Reading a minibinder interface on a colicin D immunity protein domain

A tryptophan, set on a helix among acidic residues, is the landmark of the site we are looking at. It belongs to a colicin D immunity protein domain-containing protein from Streptobacillus, and facing it is an 80-residue minibinder with three helices.

Here is the target: MELLKEMYENTYEYPKYCTDYVKRELIRLIEFFESGETRKSYIEEYIEEMIFELNDIQEIFWNGESDIDDFASKCIVNEITKIITKYRDDIDVDKVLINRKW

And here is the starting binder: SKKNYEGLSKDEQKKAYKEQFLPNPAYAIVAFYLKIVKSEIKELKEEGGDKDLIKFLEEILDILGQILLKIVLQIEAEQQ

The two are predicted to dock like this:
């Protein structure tokens, strides 16, 4: 699975090290699902905590003269949605992403 | 992060975030050169400039960004 392809193809707008911070969170989410947790509320809590980590990662982008702008936001939401729906059909993606600042 | 951005647009939040570090001379110098390098890359891309030079400058931009991040992390650690 190629994560965040469009962001990695645009290193001028999104420095590779910044996109790597986002990719790390997505890989951790996949590993969490693969760990075998099945309890919906625990999964939703994990995703909500990941969103807070991504809010902090936005500051890393700002520091690098970049931003999780509308284009990057769509890329990240699309990847999160694909990962969640691969493993579960009962998670409201909009709900678990409600605290994002991007 | 626990910074209070209440009432600020995203552009204002980005500015407020970066301004807290400007009193640190190392941060200010590296941030200044990061902007210059990014501006030079933009001009070269618009002119159809040397692709190898653009690639090299994008690598420099990446290094400057990582240096700046290390400075931020050190500042934050000293505040704890």
């Amino acid at each position: 699975m190629e994560l965040l392809k469009e962001m990695y193809e645009n290193t001028y707008e999104y420095p590779k090290y910044c996109t790597d911070y986002v990719k790390r969170e997505l890989i951790r989410l996949i590993e969490f699902f693969e760990s075998g947790e099945t309890r919906k509320s625990y999964i939703e809590e994990y995703i909500e905590e990941m969103i807070f980590e991504l809010n902090d990662i936005q500051e890393i982008f700002w520091n690098g003269e970049s931003d999780i702008d509308d284009f990057a936001s769509k890329c990240i939401v699309n990847e999160i949605t694909k990962i969640i729906t691969k493993y579960r059909d009962d998670i409201d993606v909009d709900k678990v992403l409600i605290n994002r600042k991007w | 992060s626990k910074k209070n951005y209440e009432g600020l647009s995203k552009d204002e939040q980005k500015k407020a975030y970066k301004e807290q570090f400007l009193p640190n001379p190392a941060y200010a110098i590296v941030a200044f050169y990061l902007k210059i390098v990014k501006s030079e890359i933009k001009e070269l891309k618009e002119e159809g400039g040397d692709k190898d030079l653009i690639k090299f400058l994008e690598e420099i931009l990446d290094i400057l960004g990582q240096i700046l991040l290390k400075i931020v992390l050190q500042i934050e650690a000293e505040q704890q």

Everything that follows, structures and effects on binding alike, is computed rather than measured.

At the start, the binder's first helix and the loop before it gather around that tryptophan, target W62. Helix 2 lies against target Y12 and E65, and helix 3 against target Y17, Y21, I60 and N63. Mutations are always in the binder, and each mutant is made from, and compared with, the best design so far, our template.

We begin with Y27F+L34G+E58G, which seems to leave complex formation about where it was. Glycine 34, in helix 2, gives up leucine's packing against target E65, while the original residues at 27 and 58 only graze the target. These contacts appear to matter little here, and the template stays.

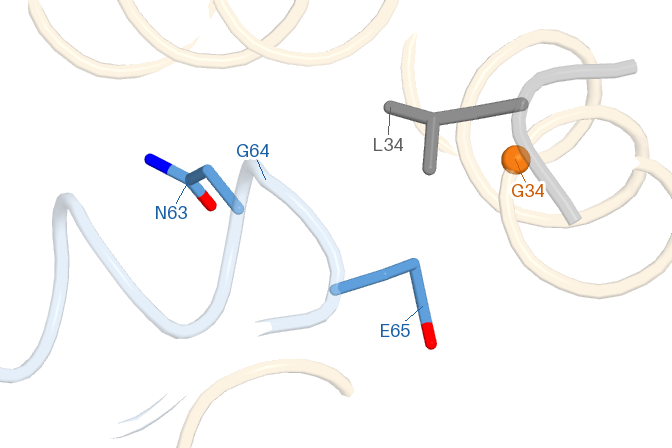
L34G beside target N63, G64 and E65, with the old side chain gray, the new one orange and target residues blue. These views use one predicted model apiece and draw its polar contacts as dashes; the description keeps to bonds found in a majority of the models.

When L34V+L61Y+D62N is modeled, the complex is stabilized. In helix 3, leucine 61 hardly reaches the target, whereas tyrosine rests on target P15 and G64 and hydrogen-bonds to the G64 backbone. Valine 34 keeps the contact with target E65, and position 62 remains peripheral. The ring, with its polar tip, is the likeliest contributor, though it is not tested alone. This becomes the template.

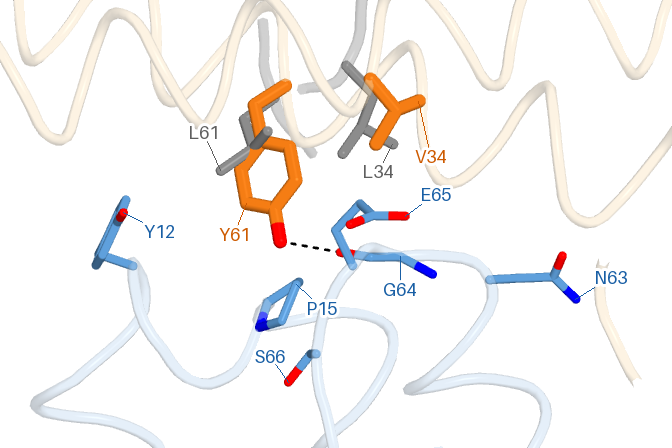
L61Y and L34V with target Y12, P15 and N63 through S66.

Y17F+L69F gives a predicted affinity that is severely compromised. In helix 1, phenylalanine 17 still packs against target E59, W62 and N63, but lacks a hydroxyl for these polar surroundings. In helix 3, phenylalanine 69 keeps target Y21 and I60 and loses target Y17. Either change could be responsible.

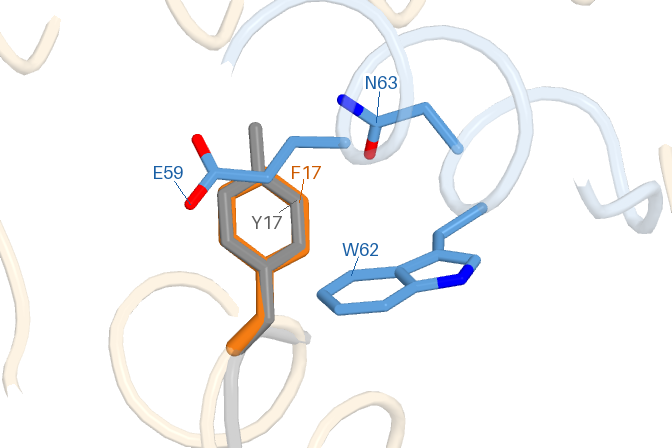
Y17F facing target E59, W62 and N63.

Relative to the template, K42N+N62W seems to disfavor complex formation. Asparagine 42 gains contact with target Y12, and tryptophan 62 spreads over target T11, P15 and Y17, hydrogen-bonding to the T11 backbone. But binder G65 loses its backbone hydrogen bond to target Y17, so perhaps the bulky ring disturbs the seating of helix 3.

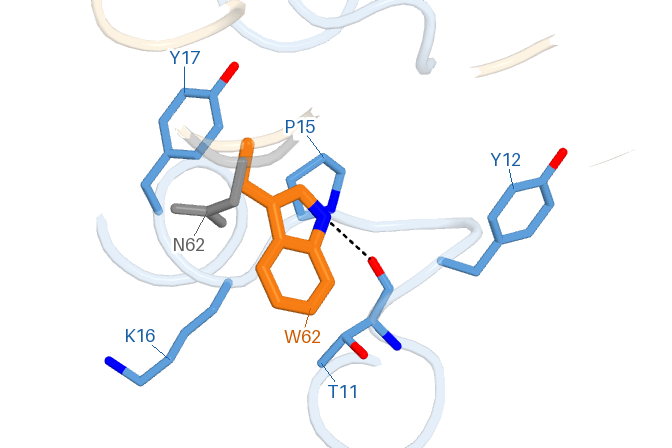
N62W among target T11, Y12, P15, K16 and Y17.

With K18R+N62V, the modeled complex is essentially unaffected. Arginine 18, in helix 1, keeps lysine's salt bridge to target E65 but drops its hydrogen bond to the target W62 backbone. Valine 62 picks up target Y17. Binder G65 loses its bond here too, so that loss alone probably cannot explain the previous result.

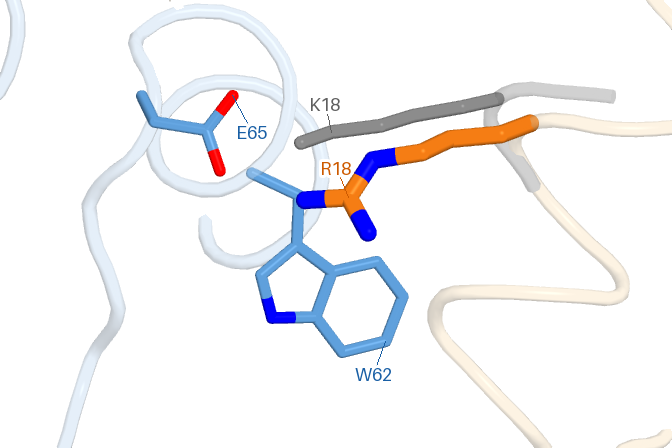
K18R near target W62 and E65.

Introduced into the binder, K10L+Q13L+V34S sharply lowers the expected affinity. Lysine 10, in helix 1, forms a salt bridge with target D67 and hydrogen bonds to target Q58 and the I68 backbone; leucine can make none of these. Positions 13 and 34 loosen their contacts, and binder Y5 lets go of target E59 and W62. Much of this end of the interface comes undone.

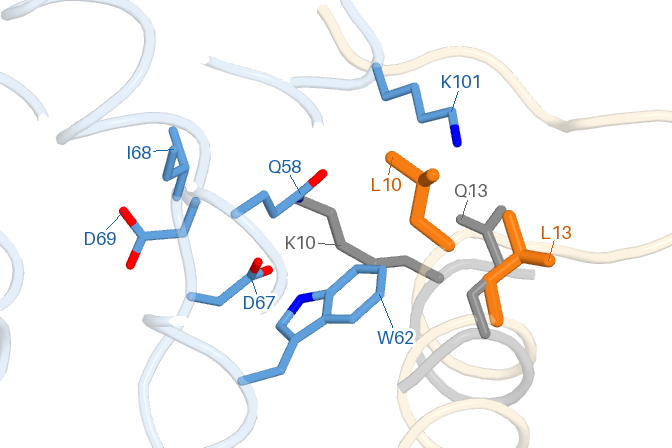
K10L and Q13L with target Q58, W62, D67, I68, D69 and K101.

K14Y+Y27N+V34A is predicted to disfavor the complex strongly. Tyrosine 14 stays on target W62, trading a hydrogen bond to the target S66 backbone for one to target E65. Position 27 remains marginal, and alanine 34 loses contact. Since glycine was tolerated at 34 earlier, a more plausible cost is the positive charge removed from an acidic patch.

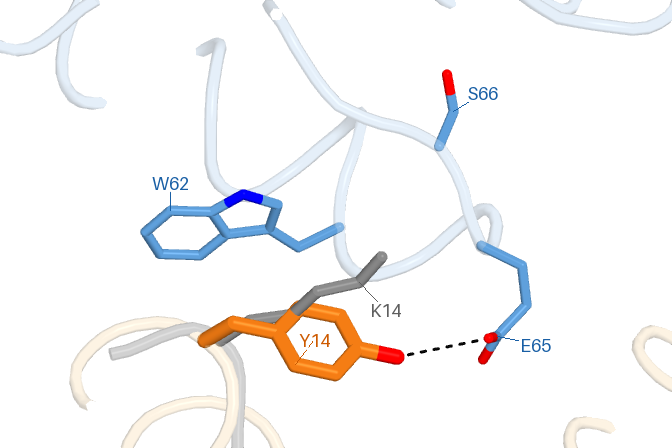
K14Y beside target W62, E65 and S66.

Model K2N+E58I+V72A, and the complex is stabilized. Glutamate 58, in helix 3, only brushes target Y12, while isoleucine packs against both target T11 and Y12, as suits a branched, nonpolar side chain. Positions 2 and 72 have little or no contact before or after, which points to the isoleucine without proving it. We carry all three mutations forward.

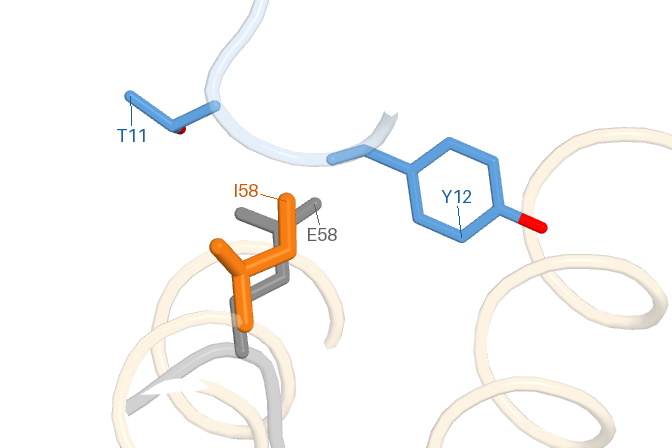
E58I against target T11 and Y12.

With K18R+K45N+Y61D, predicted affinity is compromised. Arginine 18 adds hydrogen bonds to the backbone of target W62 and N63, but asparagine 45 withdraws from target Y12, and aspartate 61 gives up the tyrosine's hold on target P15 and G64. Having seen K18R in a neutral mutant, we can suspect those losses.

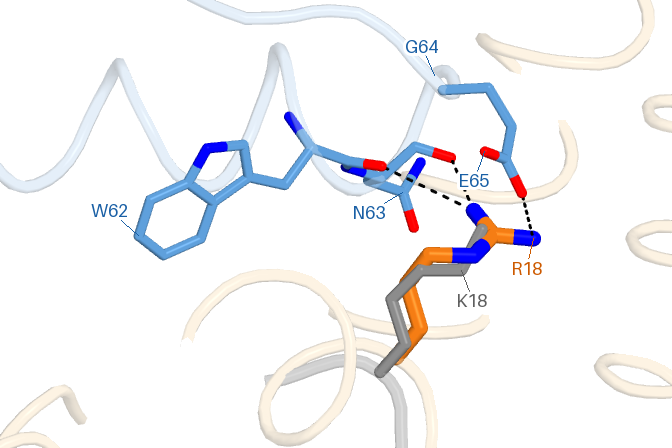
K18R with target W62 through E65.

Against the template, Q13F+I58F+Q66D seems to disfavor binding heavily. Both phenylalanines keep their predecessors' partners, target W62 for position 13 and target T11 and Y12 for 58. The short aspartate 66 slips off target Y17, and binder Y5 again loses target E59 and W62. Crowding by the new ring at 13 might displace it.

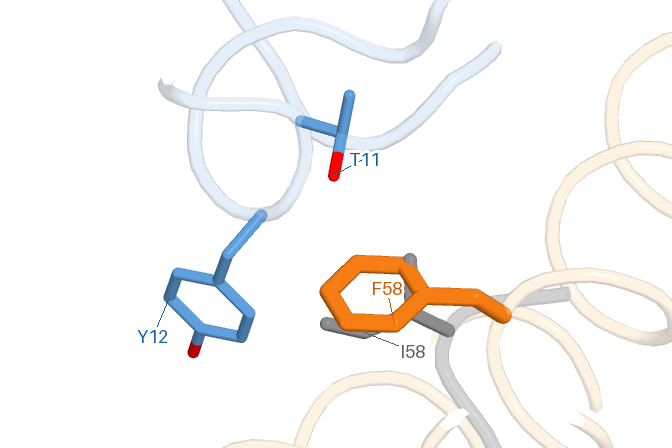
I58F next to target T11 and Y12.

When Y17W+I58E+L68Q is modeled, the complex is destabilized. Each new residue adds a hydrogen bond: tryptophan 17 to target E59, glutamate 58 to target T11, and glutamine 68 to the target N63 backbone. Yet position 58 stops packing on target T11, and binder N62 loses target P15 and K16. The new bonds may not repay the lost fit.

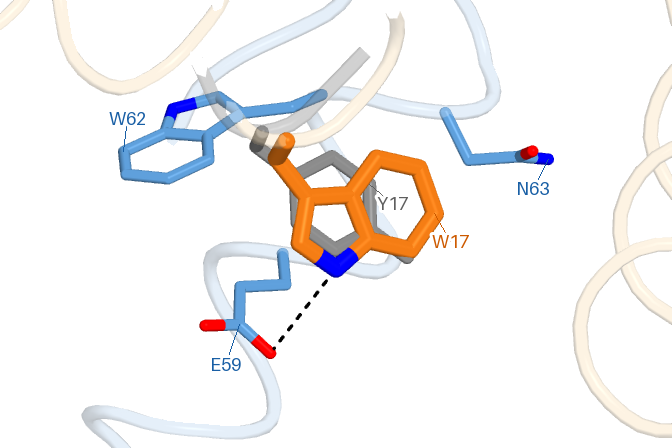
Y17W facing target E59, W62 and N63.

I41F+L68T gives an expected affinity that is roughly conserved. Phenylalanine 41, in helix 2, takes over isoleucine's place against target Y12, and threonine 68 swaps packing on target N63 for a hydrogen bond to its backbone. Both positions appear to have some latitude, and we keep the template.

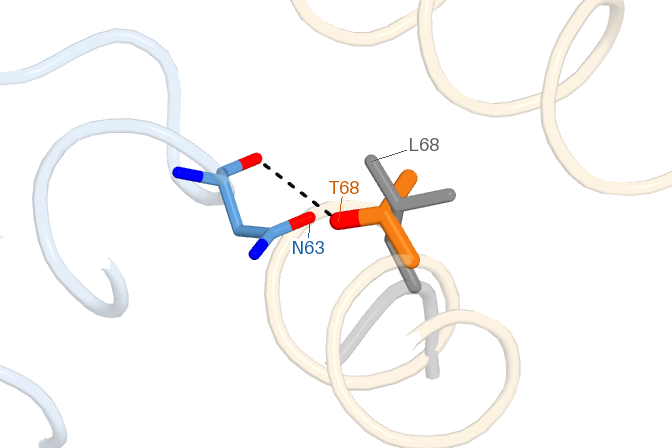
L68T beside target N63.

K18H+Q66E seems to favor complex formation. Histidine 18 gives up the salt bridge to target E65, instead hydrogen-bonding to the target W62 backbone and packing on target N63. Glutamate 66, as long as glutamine, stays on target Y17. Binder Y17 and the backbone of binder L69 also gain hydrogen bonds to target N63, so a closer fit there may be the benefit. This is our new template.

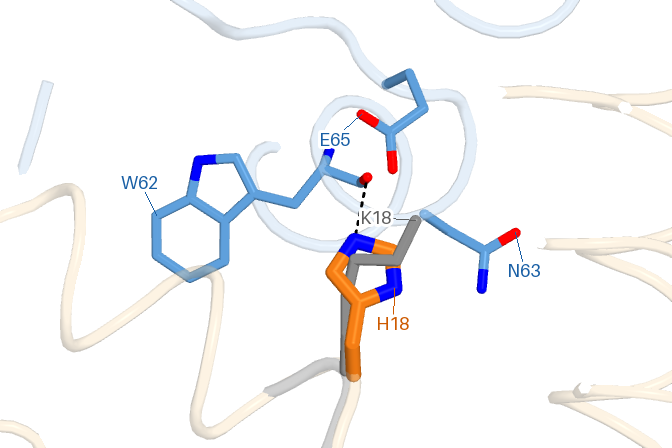
K18H with target W62, N63 and E65.

In the model, K3R+K38D+L68F greatly destabilizes the complex. Lysine 38, in helix 2, lies along target Y12 and hydrogen-bonds to the target E65 backbone; aspartate manages only a hydrogen bond to that tyrosine. Arginine 3 loses lysine's salt bridge to target E59. Phenylalanine 68 extends to target E65, apparently without compensating.

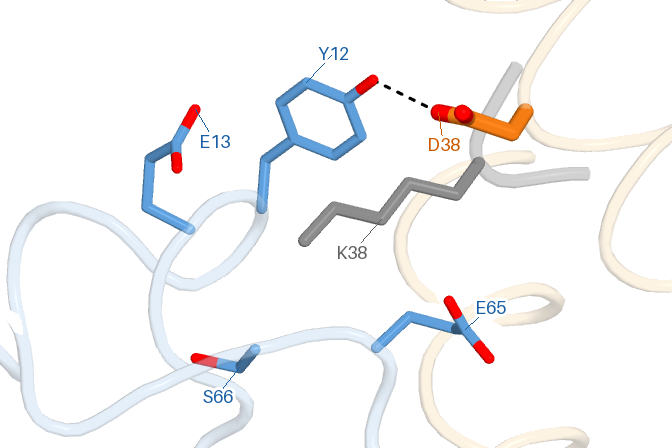
K38D among target Y12, E13, E65 and S66.

Y5I+K38A leaves predicted affinity badly compromised. Isoleucine 5, in the opening loop, abandons target E59 and W62 for target K101, and alanine 38 is too short for lysine's contacts. No negative charge is added here, so simply removing these side chains seems costly.

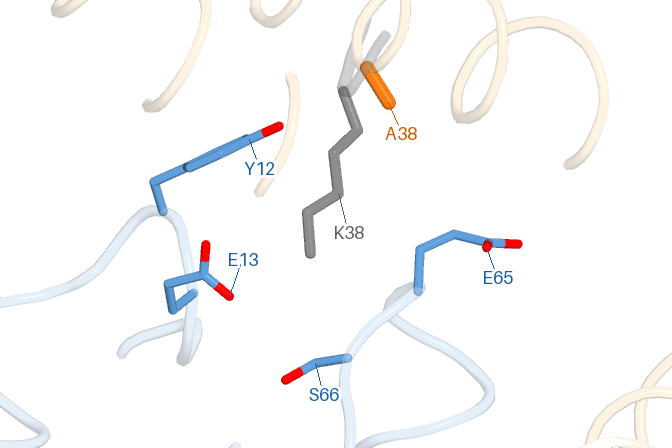
K38A near target Y12, E13, E65 and S66.

Relative to the template, K3A+K38E+N62Q is expected to disfavor the complex markedly. Alanine 3 loses the salt bridge to target E59, and glutamate 38 brings a like charge close to target E65. Glutamine 62 keeps target P15 and K16 but misses the hydrogen bond asparagine now makes to the target T11 backbone. Stripping two lysines from an acidic interface is the likelier problem.

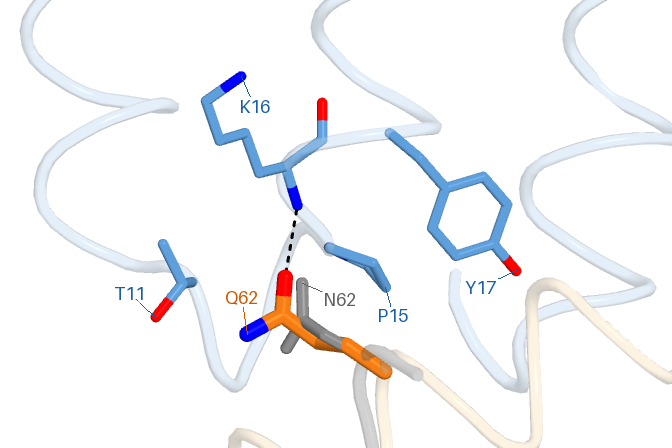
N62Q with target T11, P15, K16 and Y17.

When Y5R+Y27T+I41M is modeled, the complex is strongly destabilized. Arginine 5 forms a salt bridge with target E59 but leaves target W62, suggesting that charge cannot stand in for the ring. Threonine 27 also loses a hydrogen bond that tyrosine makes to target N63 in this template. Methionine 41 stays on target Y12.

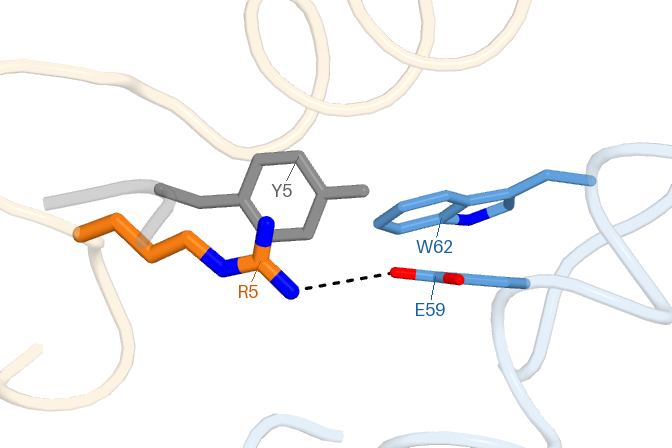
Y5R beside target E59 and W62.

Introducing H18K+L68Q+L69I lowers the predicted affinity. Lysine 18 regains the salt bridge to target E65 at the expense of histidine's bond to the target W62 backbone. Glutamine 68 bonds to the target N63 backbone, but isoleucine 69 loses its own bond to that residue and its contact with target Y21. Leucine's shape may suit this spot better.

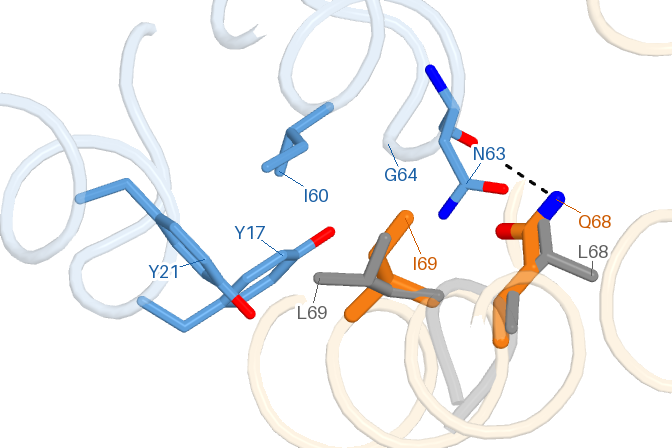
L69I and L68Q with target Y17, Y21, I60, N63 and G64.

K10T+Q13L+K38T seems to disfavor complex formation severely. Leucine 13 still packs against target W62, but neither threonine has a lysine's reach or charge. Position 10 loses its network with target Q58, D67 and I68, and position 38 its grip on target Y12 and E65, which plausibly explains the drop.

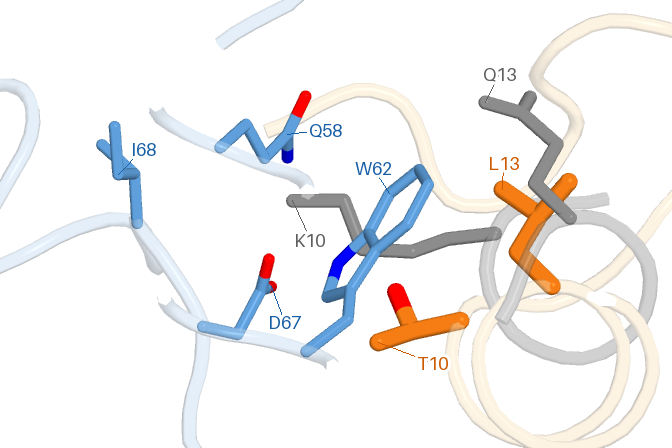
K10T and Q13L with target Q58, W62, D67 and I68.

The best design overall therefore carries K2N+K18H+L34V+E58I+L61Y+D62N+Q66E+V72A. It has a confidently modeled interface and is predicted to bind far better than the start.

Its sequence is: SNKNYEGLSKDEQKKAYHEQFLPNPAYAIVAFYVKIVKSEIKELKEEGGDKDLIKFLIEIYNILGEILLKIALQIEAEQQ

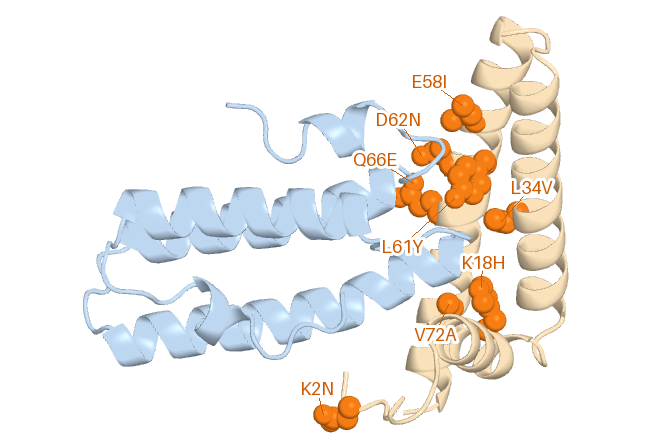
The whole final complex, with the target pale blue, the binder pale orange and side chains that differ from the start as orange spheres.

So what does this target want? Since the mutations always come in groups, the answer is an inference. The predictions favor long, positive side chains at binder positions 10, 14 and 38, facing the acidic stretch from target E65 to D67. Around target W62 and N63, they favor tyrosines at binder 5 and 17, glutamine at 13 and histidine at 18. Along helix 3, they favor isoleucine 58 on target T11 and Y12, tyrosine 61 on target P15 and G64, glutamine or glutamate 66 on target Y17, and leucine 69 against target Y17, Y21 and I60.

They argue against short or acidic residues at binder 38, losing the lysine at 10 or the ring at 5, and bulky aromatics at 13, 62 or 69. An extra hydrogen bond or salt bridge is no guarantee of better predicted binding when it displaces a side chain that already fits.